Designing a nanobody against a bacterial 8-oxo-dGTP diphosphatase

The surface this nanobody covered, on an 8-oxo-dGTP diphosphatase from Bacillota, centered on a helix rich in glutamates. Near one end of the helix lay a small hydrophobic patch of leucine, methionine and valine. Elsewhere, a cluster of aromatic side chains bordered a pocket lined with charged residues. Every structure here was computed, and every binding outcome was inferred from those models rather than measured.

The target sequence was: MKSIQVVAAIIVDKNKIFVTQRGYGDFKGKWEFPGGKIEPGETPQEALIREIKEELLTTINIIDYITTIEYDYPQFHLSMQCYLCNIINGDLTLMVHSASAWEDISSLNNIDWLPADRLLIPFIQKRYNY

The starting nanobody was: QVQLVESGGGLVQAGGSLRLSCAASGSISSIYLMGWYRQAPGKQRELVAAIISDGRTVYGDFVKGRFTISRGNAKNTVYLQMNSLSVEDTAVYYCAAKSPPFSFDSERYWGQGTQVTVSS

Computed backbone of the complex, before any changes:
């Protein structure tokens, strides 16, 4: 089974989490944390900073590692390293996503997540004592 | 299904200028980002400049206004105007293109790279 290595940003501001909706592909309309593939030669942190700049025109600071989500989709295995982040500068301009929202941490379960991204919710809530 | 061909690299004196070109062919209608990355020996590949389908641009912090990315009229070609070059700009410069993710796989395509060498 092919394995895909990705990074995801949990961008926090004023106890809200930035979430994005896919605008294309098989998962169009589902919600995810923004991020993307780690390219050859990159550290996960470098990949994440690059992806957020490309997809949201935003520079982030990585605060901490949260966890790595491992999930088997029918055609491939996903390994997603998840990092807590804050914004250095930029407006989170959507370059590929169809929508975005700032969500209260307590309400994260109400979102129509991609399967792997849903698994992250308990880890985020545990960090904030929910 | 996307091929990227770079040109314009070479040897240049410090303080000089070069213009890099990259032409894309194949299944290019979904490409939303084209740009330039560079990699010096022993260093990580880093973003130099990118241009997005709506014309907005992004630059690496080290560029400091010295480089300008632009797109040709047919939008399958991007250019990198590199001015005020210094020895620190010596690297292989790679053209890159990115399409939106179709499943979990966003597609990123790379050219073979063109060497830029800046002599003192």
């Amino acid at each position: 089974m092919k394995s895909i290595q990705v990074v995801a940003a949990i961008i926090v501001d004023k106890n809200k989490i930035f979430v994005t909706q896919r605008g294309y592909g098989d998962f169009k309309g589902k919600w995810e944390f923004p991020g993307g593939k780690i390219e050859p030669g990159e550290t996960p942190q470098e990949a994440l900073i690059r992806e957020i700049k490309e997809e949201l025109l935003t520079t982030i600071n990585i605060i901490d590692y949260i966890t790595t989500i491992e999930y088997d989709y029918p055609q491939f295995h996903l390994s997603m390293q998840c990092y807590l982040c804050n914004i250095i500068n930029g407006d989170l301009t959507l370059m590929v996503h169809s929508a975005s929202a700032w969500e209260d941490i307590s309400s994260l379960n109400n979102i129509d997540w991609l399967p792997a991204d849903r698994l992250l919710i308990p880890f985020i809530q545990k960090r904030y004592n929910y | 299904q996307v091929q990227l061909v770079e040109s314009g690299g070479g040897l240049v004196q410090a303080g000089g200028s070069l213009r890099l070109s990259c032409a894309a062919s194949g299944s290019i209608s979904s490409i939303y980002l084209m740009g330039w990355y560079r990699q010096a020996p022993g260093k990580q590949r880093e973003l130099v400049a990118a241009i997005i389908s709506d014309g907005r641009t992004v630059y690496g912090d080290f560029v400091k206004g010295r480089f300008t990315i632009s797109r040709g009229n047919a939008k399958n070609t991007v250019y990198l105007q590199m001015n005020s070059l210094s020895v620190e700009d010596t690297a292989v410069y790679y053209c890159a293109a990115k399409s939106p993710p179709f499943s979990f796989d966003s597609e990123r395509y790379w050219g073979q790279g063109t060497q830029v060498t800046v002599s003192s």

Residues are numbered sequentially along each chain, not by an antibody scheme. In the starting model, the binder's CDR3 loop set Lys98 and Arg108 against the acidic helix and Phe104 against the aromatic cluster. CDR1 and CDR2 covered the hydrophobic patch, and framework residues also reached the helix. A script chose the substitutions, applying each step to the best design so far.

The first step was F104I, in CDR3, and predicted binding held about level. The binder's Phe104 had rested against the target's Phe27, Tyr73, Phe76, Leu78 and Leu114. Isoleucine kept all of these but Leu114, and its backbone formed a hydrogen bond to target Arg22, while binder Asp105 lost its salt bridge to target Lys2. The cluster apparently accepted a branched hydrophobic side chain in place of a ring. With no clear gain, Phe104 stayed.

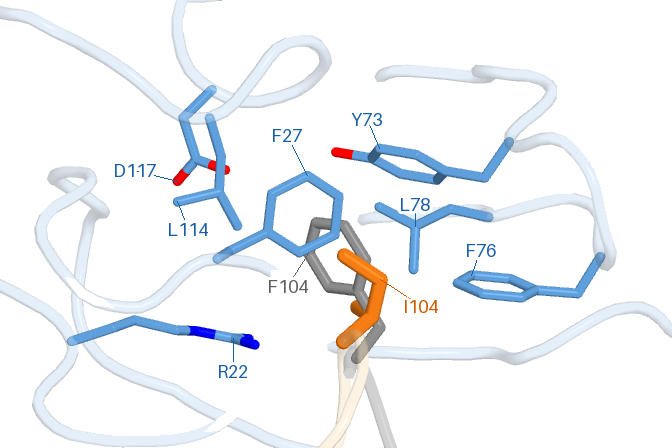
F104I is shown with the old side chain in gray, the new one in orange and target residues, including Phe27, Tyr73 and Phe76, in blue. In every panel, a dashed line is a polar contact in that particular model; some don't hold up in repeat predictions, and the text doesn't count them.

With Y32A, L33R and R108K, the binder was predicted to bind less readily. In CDR1, Tyr32 had touched target Val96 and Leu33 had touched target Glu54, while Arg108 in CDR3 had formed salt bridges with target Glu39, Glu51 and Glu54. The variant could not be placed reliably, so its new contacts were unknown. Losing a ring, adding a charge at a packed position or giving up arginine's broad charged head could each have contributed. None was kept.

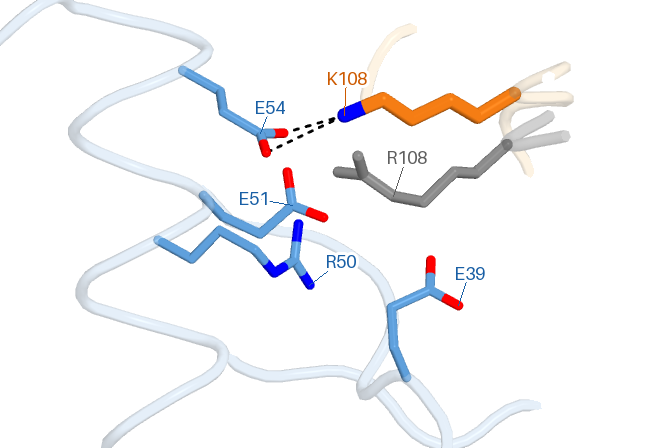
R108K is shown with target Glu39, Arg50, Glu51 and Glu54.

Next came F104T, D105R and S106R, a predicted setback from the best design so far. Binder Phe104 had sat in the aromatic cluster, Asp105 had paired with target Lys2 and Lys37, and Ser106 had only grazed that same Lys37. No dependable model of the new complex emerged. Threonine offers less hydrophobic surface, and arginines near lysines invite repulsion, but these possible costs could not be separated. The starting design remained.

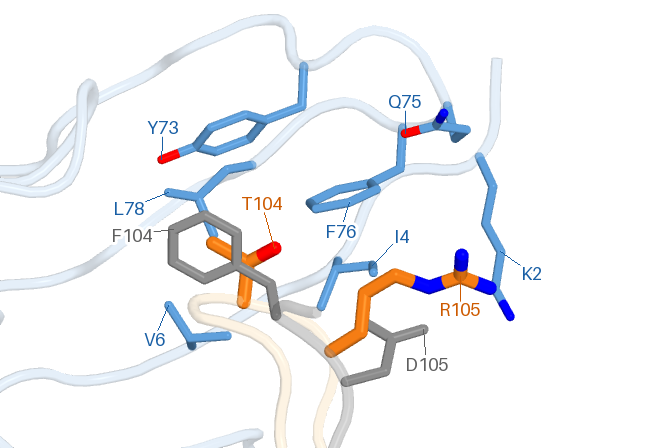
F104T and D105R are shown with target Lys2, Ile4, Tyr73 and Phe76.

Given R56L, in CDR2, the binder was expected to bind far worse. Its Arg56 had leaned on target Leu57, and with leucine there the complex had no convincing arrangement. Leucine might seem a natural partner for a hydrophobic patch, and the starting contact did not explain so large a loss. Arg56 was retained.

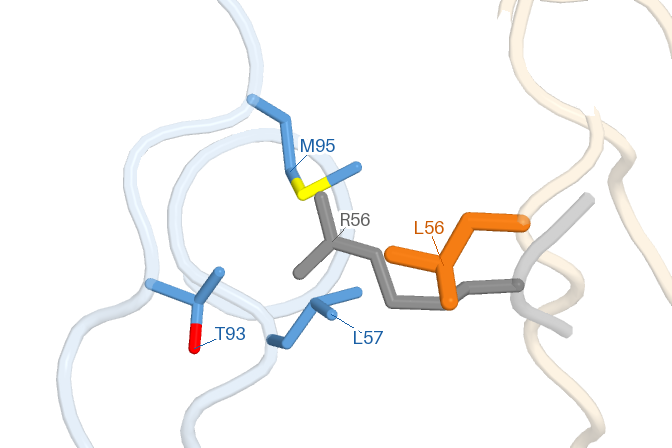
R56L is shown with target Leu57, Thr93 and Met95.

The computed effect of S103R with F104Y was favorable for binding. Binder Ser103 had formed hydrogen bonds with target Asp26 and, through its backbone, Arg22, whereas the new arginine only brushed Arg22. Binder Tyr104 lay against target Ile4, Tyr73 and Phe76 and added a hydrogen bond to Tyr73, as suits a ring with a polar tip.

Other contacts shifted too. Binder Arg56 gained a hydrogen bond to the backbone of target Leu94, binder Asp61 paired with target Lys53, and binder Pro101 met target Val96. Binder Phe102 let go of target Gly25 and Asp26, and binder Asp105 of target Lys2. The gain may have come from this wider resettling, and both substitutions were carried forward.

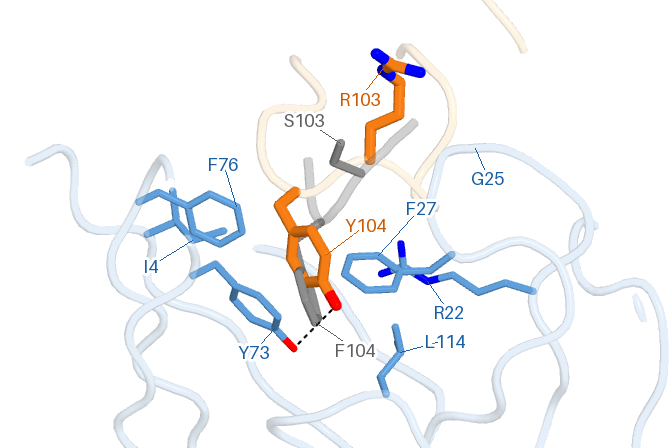
S103R and F104Y are shown with target Ile4, Arg22, Tyr73 and Phe76.

The following step was V58S, in CDR2, and predicted binding worsened. Binder Val58 had contacted target Lys53 and Leu57, but serine reached only Leu57. Valine's methyl groups probably suited the hydrocarbon stretch of the lysine better than a small polar side chain could. Val58 stayed.

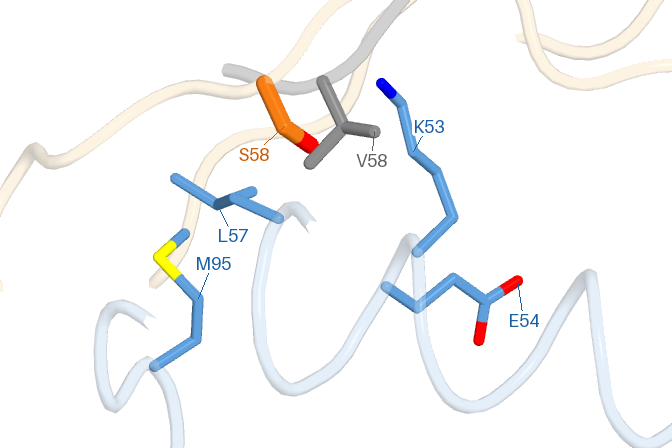
V58S is shown with target Lys53, Glu54, Leu57 and Met95.

Carrying R56M, the binder was predicted to engage the target far less readily. By now its Arg56 lay along target Met95 and bonded to the backbone of Leu94. Methionine is long and flexible, but its side chain cannot donate a hydrogen bond, and neither can that of the leucine tried earlier. This offered a plausible reason for both losses, although the variant gave no trustworthy structure to check. It was dropped.

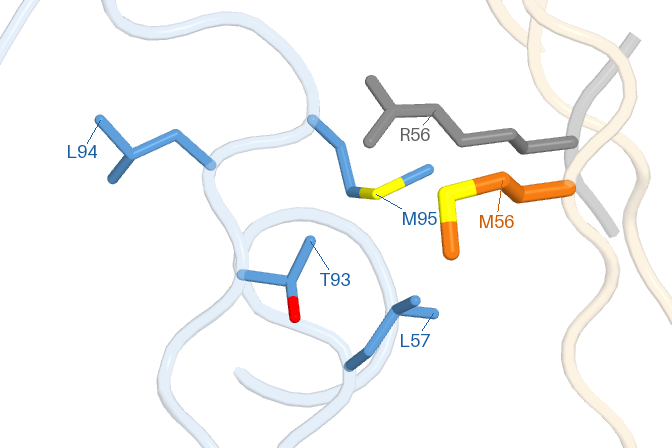
R56M is shown with target Leu57, Thr93, Leu94 and Met95.

The combination of R56I, K98R and S106Y was a large predicted regression from the best design so far. Besides binder Arg56, it replaced Lys98, which had paired with target Glu51 and Glu54, and Ser106, whose backbone had bonded to target Lys37. The new binding geometry was uncertain. Given the earlier steps, losing Arg56 could have been enough, so little could be learned about the other two substitutions. All were discarded.

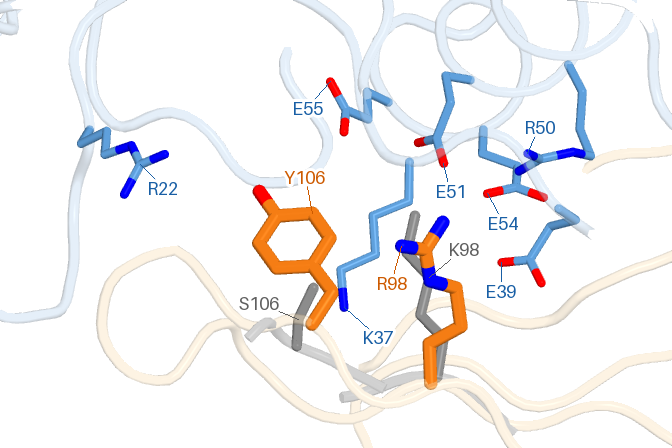
K98R and S106Y are laid onto the earlier design's pose, with target Lys37, Glu51, Glu54 and Glu55.

If given I52V, in CDR2, the binder was expected to bind much as before. Its Ile52 had touched target Met95, and valine, one carbon smaller, did the same. Binder Arg56 also picked up a hydrogen bond to that methionine's backbone. Either branched side chain seemed sufficient, and Ile52 stayed.

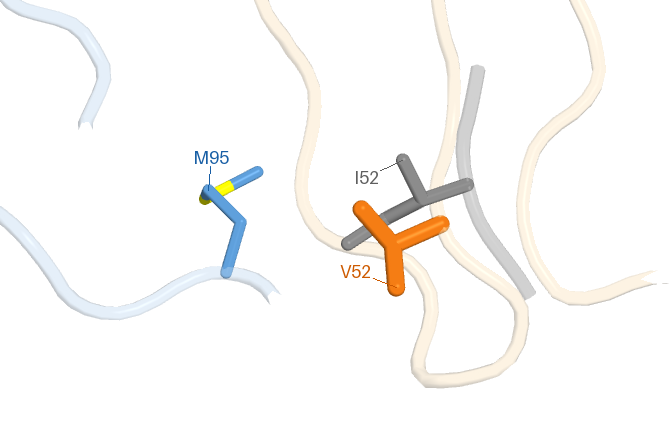
I52V is shown with target Met95.

The modelled effect of V58P, Y104L and R108L was strongly unfavorable for binding. Binder Val58 had rested on target Lys53 and Leu57, Tyr104 had occupied the aromatic cluster, and Arg108 had bridged the target's glutamates. With no reliable placement of the variant, the loss could not be apportioned. Proline can distort a backbone, and leucine supplies neither tyrosine's hydroxyl nor arginine's charge. The set was not kept.

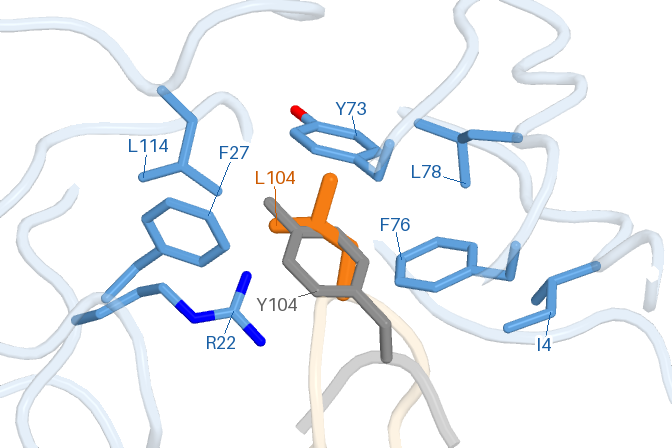
Y104L is shown with target Ile4, Tyr73, Phe76 and Leu114.

Then came Y32W, in CDR1, and predicted binding improved greatly. Binder Tyr32 had contacted target Val96, while tryptophan spanned both Val96 and Met95. Its larger ring system probably covered more of the hydrophobic patch. Because it was made alone, the gain could be credited to this substitution, and Trp32 joined the best design so far.

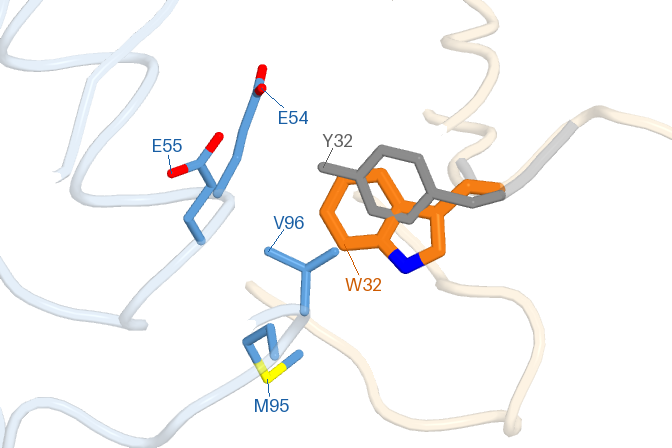
Y32W is shown with target Glu54, Glu55, Met95 and Val96.

With R56L, F102Y and R103D, the binder was predicted to bind far less readily. Beforehand, its Arg56 still held the backbone of target Leu94, and its Phe102 lay among target Arg22, Tyr24, Val96 and His97. Binder Arg103 had by now settled into the charged pocket, where, despite nearby target Arg22, it paired with Glu32 and Asp117 and bonded to the backbone of Phe33. Aspartate would probably be repelled by those acids. However, the variant yielded no credible complex, and R56L alone had already caused a large loss. Nothing was carried forward.

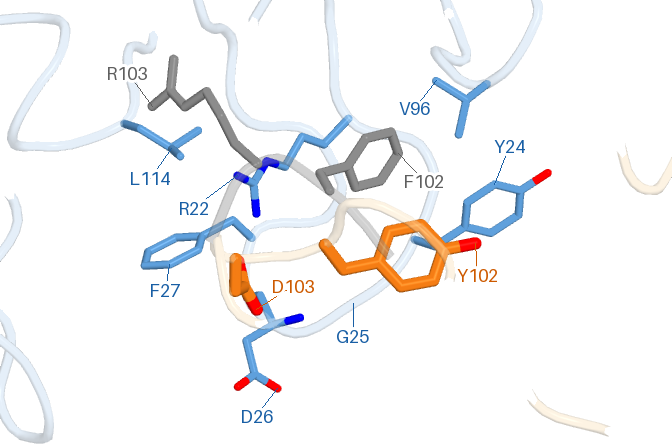
F102Y and R103D are laid onto the earlier design's pose, with target Arg22, Tyr24, Asp26 and Val96.

S99T, P100S and F102E together made a predicted improvement on the best design so far. Binder positions 99 and 100 had no consistent target contact before or after. Glu102 stayed against target Tyr24 and exchanged the phenylalanine's other packing for a salt bridge to Arg22 and a hydrogen bond to the backbone of Gly25. Meanwhile, binder Trp32, Lys98 and Arg103 lost contacts with target Met95, Glu54 and Gly36, respectively. The new charge pair was an appealing explanation, but the other substitutions may have helped by reshaping the loop. All three were kept.

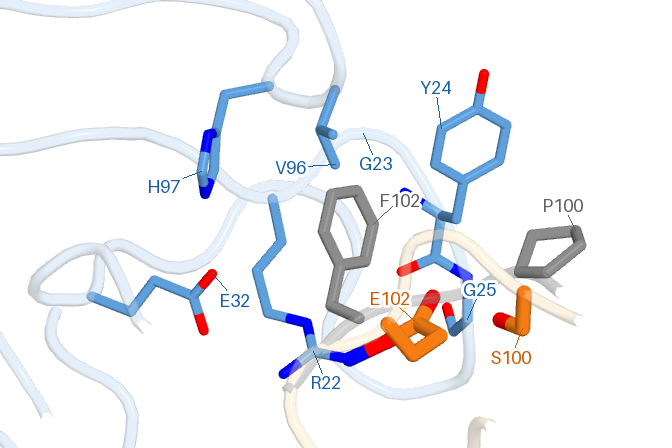
F102E and P100S are shown with target Arg22, Tyr24, Gly25 and Val96.

Given R108A, the binder was expected to bind worse. Its Arg108 had formed salt bridges with target Glu39, Glu51 and Glu54, whereas alanine scarcely reached Glu39. Binder Lys98 regained target Glu54 but came near Arg50, binder Gln44 lost its hydrogen bond to target Glu46, and binder Glu102 lost its salt bridge to target Arg22. Arginine's pairing with the acids apparently outweighed its own closeness to target Arg50, and it stayed.

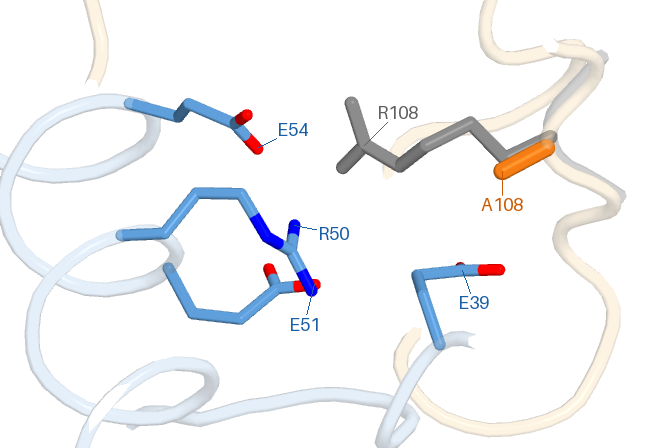
R108A is shown with target Glu39, Arg50, Glu51 and Glu54.

The computed effect of S106H with E107Y was unfavorable for binding. Binder His106 preserved serine's backbone hydrogen bond to target Lys37 and added packing against it. Binder Glu107, however, had formed a salt bridge with that lysine, and tyrosine found no steady partner. Hydrogen bonds also shifted along the loop, with binder Glu102 releasing target Gly25. The lost charge pair may have mattered most, though it was not tested alone. Neither substitution was kept.

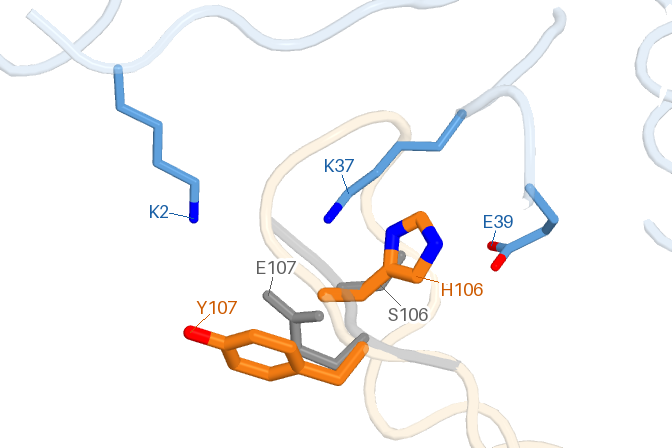
S106H and E107Y are shown with target Lys2, Lys37 and Glu39.

Another step paired K98H with S106R, and predicted binding worsened sharply. Binder Lys98 had formed a salt bridge with target Glu51, while histidine, shorter and mostly neutral, only skimmed Glu54. Binder Arg106 kept the backbone bond to target Lys37 and gained salt bridges to Glu51 and Glu55. Yet binder Leu33, Tyr37 and Leu47 lost their packing against target Glu54, Arg50 and Lys53, respectively. The new charge pairs seemingly could not offset a poorer fit along the helix, and the variant was dropped.

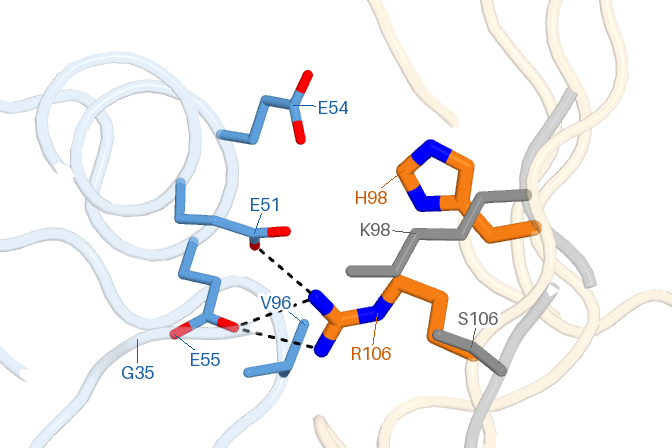
K98H and S106R are shown with target Glu51, Glu54 and Glu55.

The best design overall carried Y32W, S99T, P100S, F102E, S103R and F104Y. It was predicted to bind far better than the starting nanobody, and its interface was modelled with confidence.

Its sequence was: QVQLVESGGGLVQAGGSLRLSCAASGSISSIWLMGWYRQAPGKQRELVAAIISDGRTVYGDFVKGRFTISRGNAKNTVYLQMNSLSVEDTAVYYCAAKTSPERYDSERYWGQGTQVTVSS

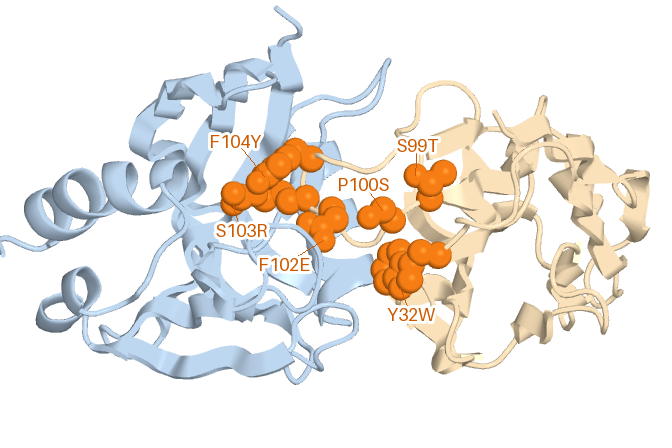
The whole final complex is shown with the target in pale blue, the binder in pale orange and the side chains that differ from the start as orange spheres.

At the target's hydrophobic patch, the predictions favored a binder with tryptophan at position 32, isoleucine or valine at 52, valine at 58, and arginine at 56 to reach the backbone of target Leu94. Along the acidic helix, they favored long, positively charged side chains at binder positions 98 and 108, supported by packing from Leu33, Tyr37 and Leu47. The aromatic cluster suited a sizeable hydrophobic or aromatic residue at binder position 104.

Elsewhere in CDR3, the predictions favored complementary charges, although the evidence came from combined substitutions: Glu102 facing target Arg22, Arg103 facing target Glu32 and Asp117, and Glu107 facing target Lys37. They argued against hydrophobic replacements for binder Arg56, a small polar residue at 58, removing the charge at 108, and gaining salt bridges at the expense of close packing against the helix.